A tyrosine on one helix of an HNH Cas9-type domain-containing protein from Gammaproteobacteria offered a binder both an aromatic ring to lean on and a backbone to hydrogen-bond with. Around it lay a mixture of acidic, polar and nonpolar side chains.

The target sequence was: MAKDTPSMAKNKIKRCLWAIYDQHPKKSEVDSLWTYFESKCAYCGVEIERSSRTGHVDHLIPSAEGGSNSIHNHVLACARCNGDEKREEDWLTFLSKKSGKSSIFEQRRSNIEEWLSLMPPNGTNTALKSEVEKVVDKALKDFDSAVAQVRSLINVNDRG

The starting design, a 90-residue minibinder, was: NKERKKEIRKFFREILRELQKEYEKVKNDEELLKEFYKALYEAFEEFKKKINNPKVRKIVDKFMKKLKKGKASFAEIKAFILIIARKQLQ

Folding the sequences together gives this model.
């Protein structure tokens, strides 16, 4: 079990608050993804049984690279493609490796790009995003203040 | 044909855009939303009459059953329309 630190707590606060703005997919949205990809891996085309736990609903553009939690930034991937082979590779490059023939590549690319194009334009509501950022920044600042207060109380008690 | 495929994609994107606009108008009104889904079901019934491919017709039948039972979300309806578009491009 990792030790609880102020830095870890701040990171959790930040992530939880931003998740309210950038919501994870609902079950109905996950259902729509399985329907859209016809229960097949977006990269290699293998049939995936939903109950088998071998299918993954995974970000097309990773969160670390700024990818949103929109269902349209997710694809259905088999365990081999998702966990064993792709990892952090660019999805177009990976898709090219998995497709062999250029016609298969273009078909799979078109399927993924059409799905991605349904993603809402997240960046167009800059006023709302700016207001959320202010709330997050205040929460983190207040937490820093609380940490400083506790440390000060401990230091005063040690002298006394 | 490249131009024909481009026109089909544009057509389905326009349909999805219009459906989204109508959904936004009604999504918070229970009675209007029921009417919206009823109209969608009727549109799929008319579309089904024009399908000659039995494999595609079977897919539409399966989805229409889900829609009639109230088990299809608007997100799933959009996904299904994209599947129809995909089948037209193949």
């Amino acid at each position: 079990m990792a030790k609880d630190t102020p830095s870890m707590a701040k990171n959790k606060i930040k992530r939880c608050l931003w998740a309210i703005y950038d919501q994870h997919p609902k079950k109905s949205e996950v259902d729509s993804l399985w329907t859209y990809f016809e229960s097949k891996c977006a990269y290699c085309g293998v049939e995936i049984e939903r109950s088998s736990r071998t299918g993954h609903v995974d970000h097309l553009i990773p969160s670390a690279e700024g990818g949103s939690n929109s269902i349209h930034n997710h694809v259905l991937a088999c365990a081999r493609c998702n966990g064993d082979e792709k990892r952090e590779e660019d999805w177009l490059t990976f898709l090219s490796k998995k497709s062999g023939k250029s016609s298969i590549f273009e078909q799979r690319r078109s399927n993924i790009e059409e799905w991605l194009s349904l993603m809402p334009p997240n960046g167009t509501n800059t006023a709302l995003k700016s207001e959320v950022e202010k709330v997050v920044d205040k929460a983190l600042k207040d937490f820093d203040s609380a940490v400083a207060q506790v440390r000060s109380l401990i230091n005063v008690n040690d002298r006394g | 044909n490249k131009e024909r495929k481009k026109e089909i994609r544009k057509f389905f994107r326009e349909i999805l855009r219009e459906l989204q606009k109508e959904y936004e108008k009604v999504k918070n009104d229970e009675e209007l939303l029921k009417e919206f889904y009823k109209a969608l079901y009727e549109a799929f019934e008319e579309f089904k009459k024009k399908i000659n491919n039995p494999k595609v017709r079977k897919i539409v039948d399966k989805f229409m059953k889900k829609l009639k039972k109230g088990k299809a979300s608007f997100a799933e309806i959009k996904a299904f329309i994209l599947i129809i578009a995909r089948k037209q491009l193949q």

All structures and effects described here were predicted by computer and judged at the binding interface, not measured.

The starting design met the target mainly through its fourth helix. Binder residues A79, L82 and I83 rested against that tyrosine, the target's Y36, while R86 hydrogen-bonded to its backbone. Binder R86 and K87 formed salt bridges with target E38. This design served as the first reference, the best so far, from which each candidate was made and against which it was compared. Mutations always refer to the binder.

The first candidate combined R13H and L82N, and it ranked lower. R13, on the first helix, had only grazed target S117, whereas L82 had lain against target Y36 and L118. The model could not place the mutant with confidence, so its new contacts were unknown. A polar amide is plausibly a poor substitute for leucine between two largely nonpolar neighbours.

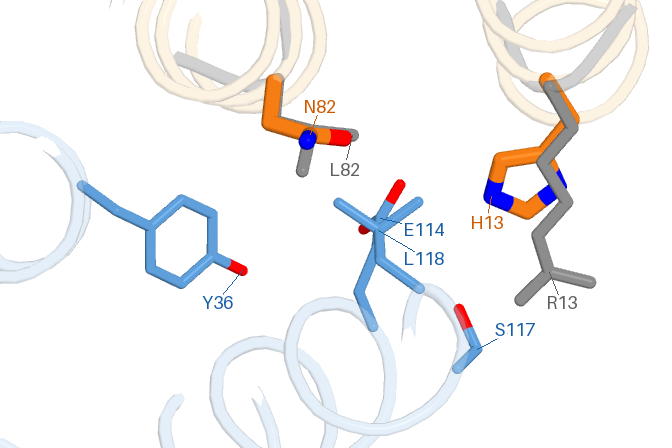
L82N and R13H overlaid on the reference pose, with old side chains in gray, new ones in orange and target Y36, E114, S117 and L118 in blue. Each close-up shows one of several predicted models, with close polar atoms joined by dashes; only those that persist from model to model count as bonds in the text.

E76H with L82M was predicted to be damaging. Binder E76, on the fourth helix, had sat near the like charge of target D31, but it had also touched S32 and hydrogen-bonded to T35. Removing the repulsion evidently was not enough in this pairing, which also put a more flexible chain at 82. No reliable pose emerged to separate the two effects.

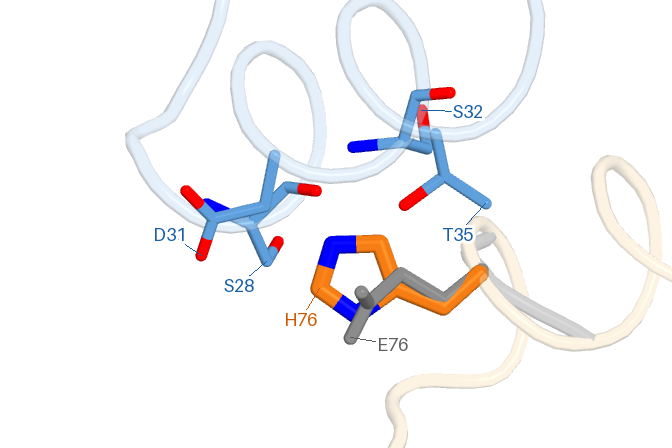
E76H overlaid on the reference pose, near target S28, D31, S32 and T35.

A candidate carrying L16R and A79V was less likely to bind, by the model. L16, on the first helix, had brushed target L118, and A79 had nestled against target S32 and Y36. The mutant's placement was uncertain. A charge in place of a leucine, or extra bulk at 79, could have been responsible.

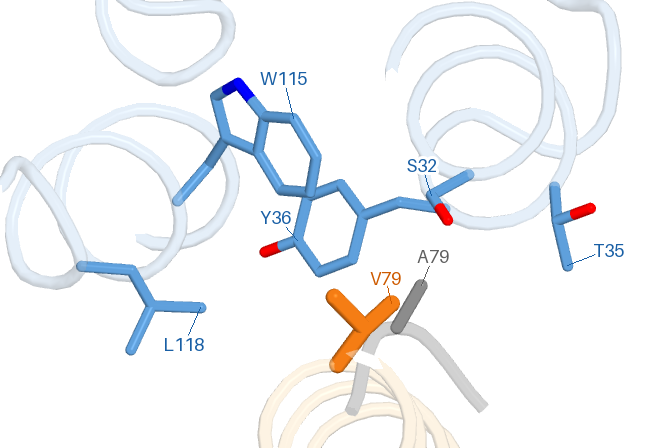
A79V beside target S32, T35, Y36, W115 and L118.

L16M together with E76Q also ranked lower. Both mutations were conservative: methionine kept the nonpolar character next to target L118, and glutamine kept the shape of glutamate while dropping its charge near target D31. Yet no dependable complex was predicted, and the old contacts did not explain why.

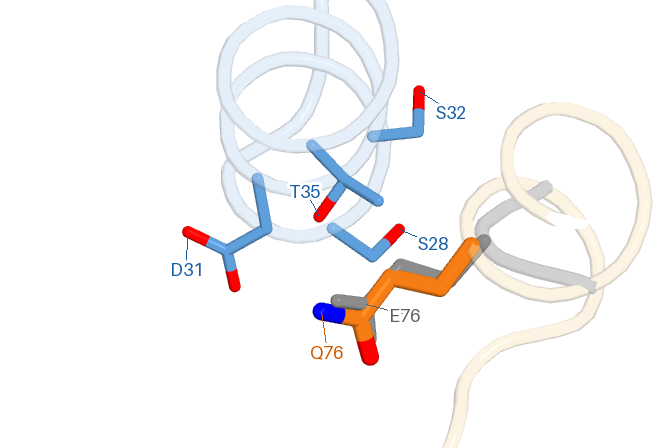
E76Q superimposed on the reference pose, with target S28, D31, S32 and T35.

The pair A79N and L82I was predicted to be damaging. Both binder positions had leaned on target Y36. Asparagine brought an amide that would need hydrogen-bond partners there, and isoleucine moved the side-chain branch closer to the backbone. Either might have disturbed the fit, but the model settled on no clear arrangement.

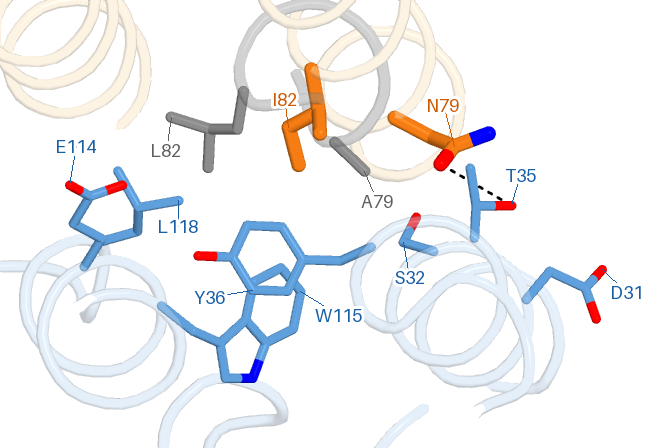
A79N and L82I among target D31, S32, T35, Y36, E114, W115 and L118.

With S73K and R86V, the design ranked lower. S73, in a binder loop, had made only glancing contact with target S28. R86 had done much more, pairing with target E38 and hydrogen-bonding to N111 and the backbone of Y36. Valine's side chain can do none of this, making it the likelier cause, although the mutant had no trustworthy pose.

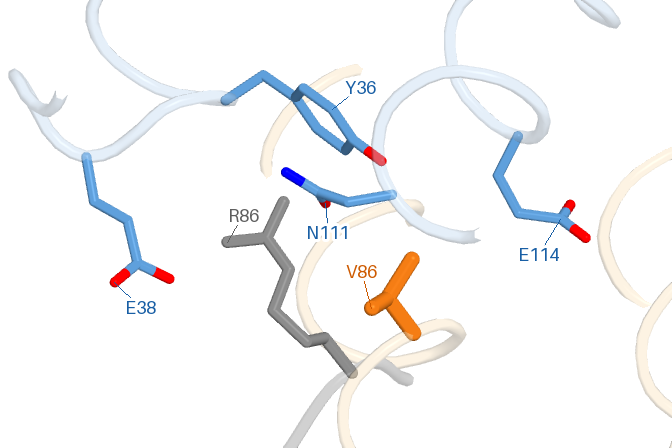
R86V near target Y36, E38, N111 and E114.

The combination of L16V, A79V and L82A was predicted to be advantageous and became the reference. V79 kept alanine's contacts with target S32 and Y36 and reached W115 as well. A82 still touched target Y36 and L118, and V16 merely skimmed L118, as leucine had. Elsewhere, binder K78 gained a hydrogen bond to the backbone of L118, E76 lost its unfavorable proximity to D31 and its snug contact with S32, and I83 came away from T35. A79V had earlier ranked lower alongside L16R, so its company mattered. The smaller neighbours may have let the valine settle against the aromatic side chains.

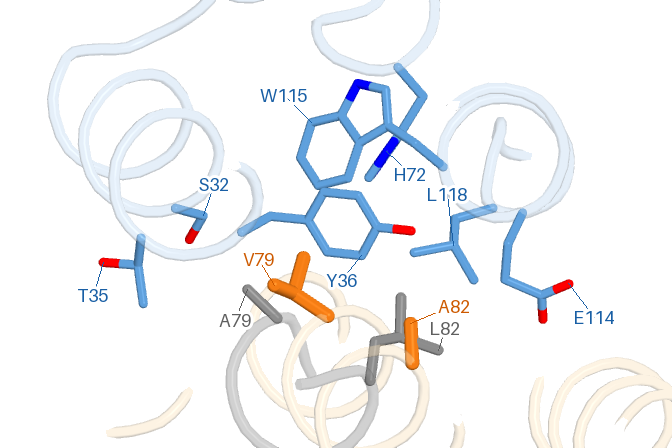
A79V and L82A with target S32, T35, Y36, H72, E114, W115 and L118.

Next came E76L, V79A and I83A, a candidate that ranked far lower. E76 had by then only a faint contact with target S32, but V79 and I83 both pressed on Y36. Trimming both to alanine presumably stripped nonpolar surface from the middle of the interface. The model found no convincing placement.

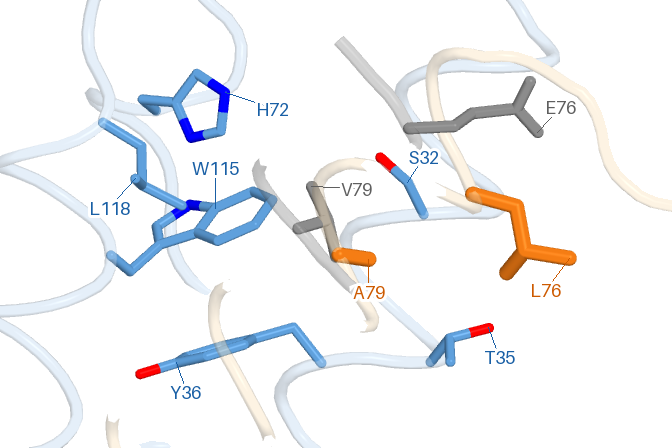
V79A and E76L near target S32, T35, Y36, H72, W115 and L118.

A82M and R86I together were predicted to be severely damaging. Methionine lengthened the side chain facing target Y36 and L118, while isoleucine could not supply arginine's hydrogen bond to the Y36 backbone. With the pose unresolved, the loss of that bond was a reasonable but unproven explanation.

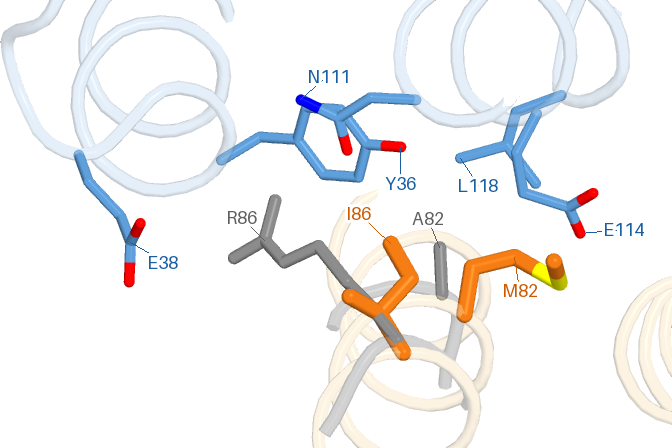
R86I and A82M laid over the reference pose, with target Y36, E38, N111, E114 and L118.

The candidate with E24K and R86A was much less likely to bind, by the model, and could not be positioned reliably. Binder E24, on the first helix, had no persistent contact with the target. Suspicion therefore fell again on losing R86 and its bond to target Y36, though the charge reversal at 24 could have contributed.

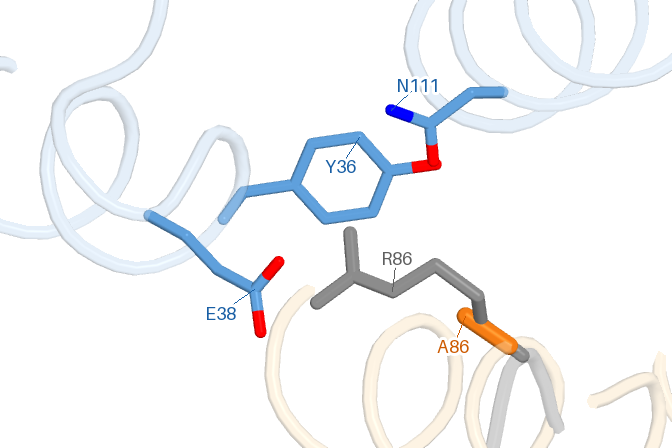
R86A laid over the reference pose, with target Y36, E38 and N111.

Q20M, E76N and A82W produced a large fall in rank. Binder Q20, on the first helix, had lightly touched target P120 and P121, and E76 had done the same with S32. The most drastic mutation put a bulky indole where alanine met target Y36 and L118. Crowding was plausible, but there was no firm pose to confirm it.

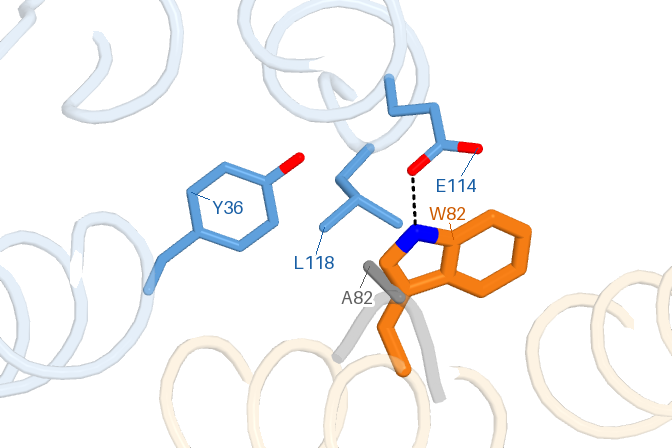
A82W beside target Y36, E114 and L118.

R13H, this time with Q20V, was predicted to be strongly damaging. In this reference, binder R13 formed a salt bridge with target E114, which the shorter, mostly neutral histidine would be unlikely to preserve. Valine also shortened the reach toward target P120 and P121. The mutant's own contacts remained undetermined.

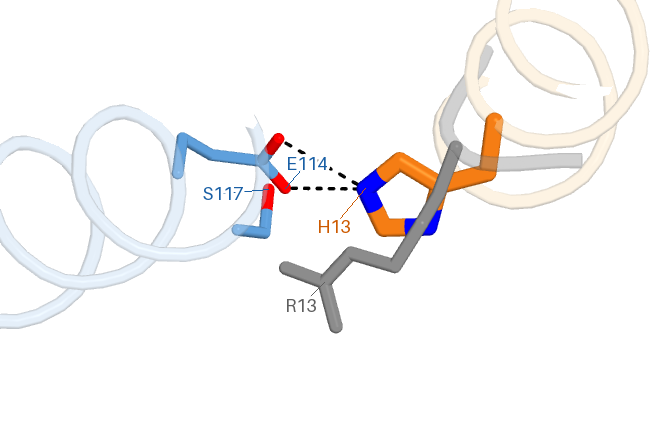
R13H near target E114 and S117.

A candidate bearing Q20K, K66E and I81M ranked far lower and had no well-defined pose. Neither K66, on the binder's third helix, nor I81, on its fourth, had held a stable contact with the target, and Q20 only bordered the two target prolines. These sparse contacts did not account for so large an effect.

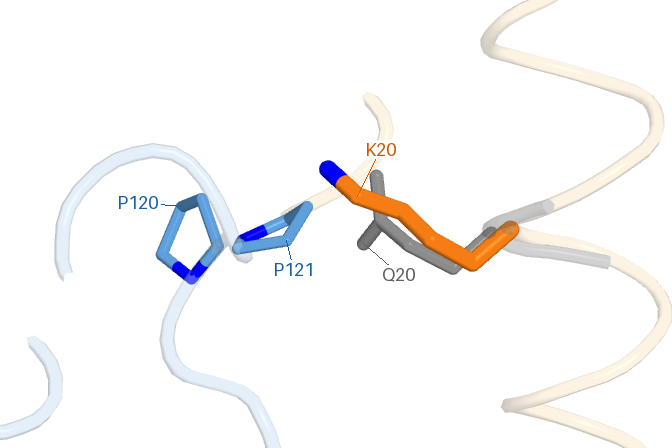
Q20K superimposed on the reference pose, next to target P120 and P121.

K21A with A75L was far more likely to bind, by the model, and replaced the reference. Position 21, on the first helix, had no lasting target contact before or after. At 75, on the fourth helix, alanine had likewise had none, but leucine lay against target E29 and S32. The longer side chain probably filled unused space, showing how a nonpolar group can rest on the carbon portions of polar residues. Binder K78 also gained packing with L118, V79 with T35 and I83 with E38. The R13 salt bridge was lost, as were the contacts of V79 with S32 and A82 with L118. The contacts pointed to L75, although it was not tested alone.

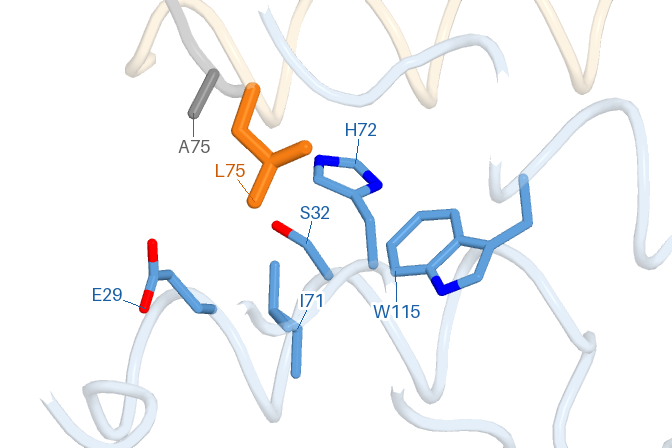
A75L among target E29, S32, I71, H72 and W115.

The set A82V, I83Q and R86F was predicted to be highly damaging. V82 stayed against target Y36. Q83 kept T35 and hydrogen-bonded to the Y36 backbone, but gave up isoleucine's packing on Y36 and E38. F86 scarcely reached E38, whereas arginine in this reference had formed a salt bridge with it and hydrogen-bonded to N111 and the Y36 backbone. Binder K78 also lost its packing on L118, while R13 gained some on E114. The new bond from glutamine apparently could not repay these losses.

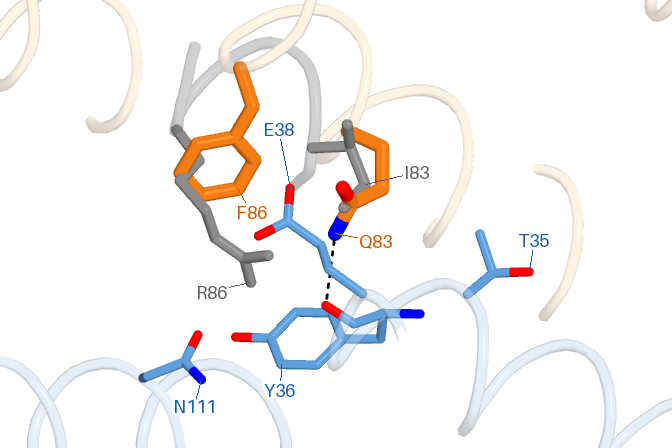
I83Q and R86F with target T35, Y36, E38 and N111.

V79A paired with A85R ranked much lower. Alanine at 79 retained target Y36 but lost T35, and binder Q20 slipped off P121. R85, at a fourth-helix position previously without a steady contact, formed a salt bridge with target E114, and E76 gained a backbone hydrogen bond to S32. Added polar contacts thus did not ensure a better design, perhaps because they could not replace the close fit of valine.

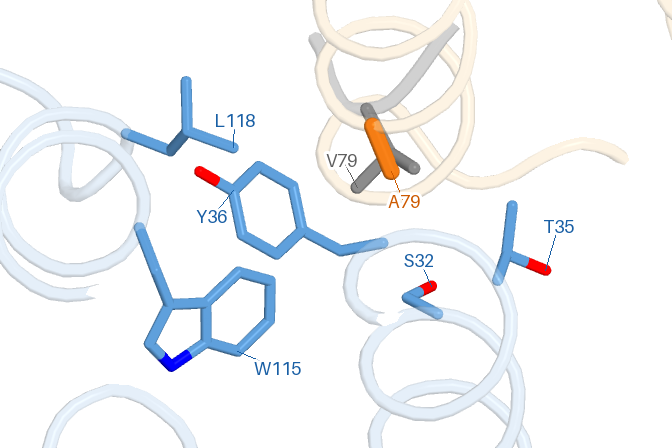
V79A beside target S32, T35, Y36, W115 and L118.

S73T with A82L was predicted to be advantageous and was carried forward. T73, in the loop, just reached target S28, where serine had made no consistent contact in this reference. L82 lay against target E114 and L118, whereas alanine had touched Y36. Binder R13 and R86 both gained salt bridges with E114, and R13 packed against it too. This restored the original leucine, which suggested that the best size at 82 depended on how the rest of the helix was seated.

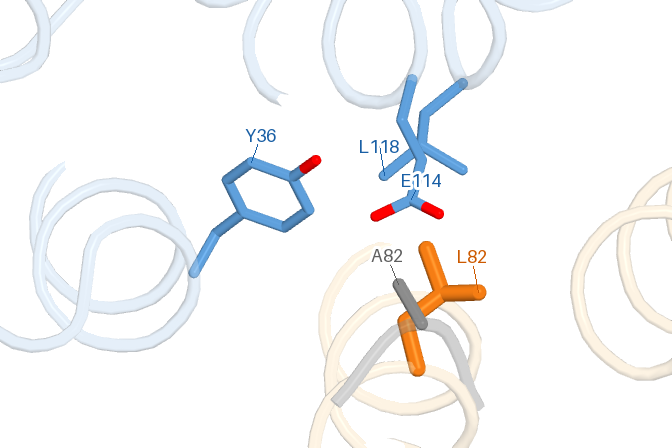
A82L with target Y36, E114 and L118.

That candidate was the best overall, ranking far above the start with a confidently predicted interface. It retained L16V, K21A, S73T, A75L and A79V.

Its sequence was: NKERKKEIRKFFREIVRELQAEYEKVKNDEELLKEFYKALYEAFEEFKKKINNPKVRKIVDKFMKKLKKGKATFLEIKVFILIIARKQLQ

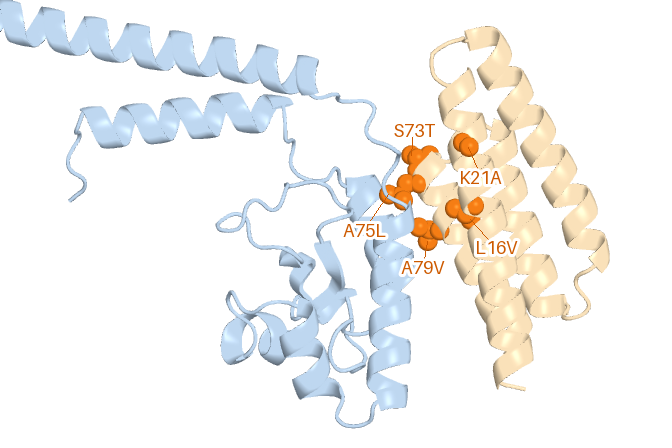
The whole final complex, with the target in pale blue, the binder in pale orange and side chains that differ from the start as orange spheres.

For this target, the predictions favored a helix presenting a run of aliphatic side chains. In the best design, binder L75 met target E29, S32 and W115, V79 and I83 covered T35 and Y36, and L82 lay on E114 and L118. Positive side chains bordered this run. Binder R86 engaged Y36, N111, E38 and E114, while R9 and R13 also paired with E114, and K78 bonded to the backbone of L118. At the edge, binder Q20 and E24 rested on the target's prolines, both touching P121.

Because mutations always came in groups, the preference at any one position was an inference. The model favored leucine at 75, valine at 79, leucine or alanine at 82 depending on context, isoleucine at 83, and arginine at 13 and 86. It argued against polar amides at 79, 82 or 83, tryptophan at 82, and a return to alanine at 79. Most consistently, it argued against giving up R86, since every candidate with a nonpolar residue there ranked lower.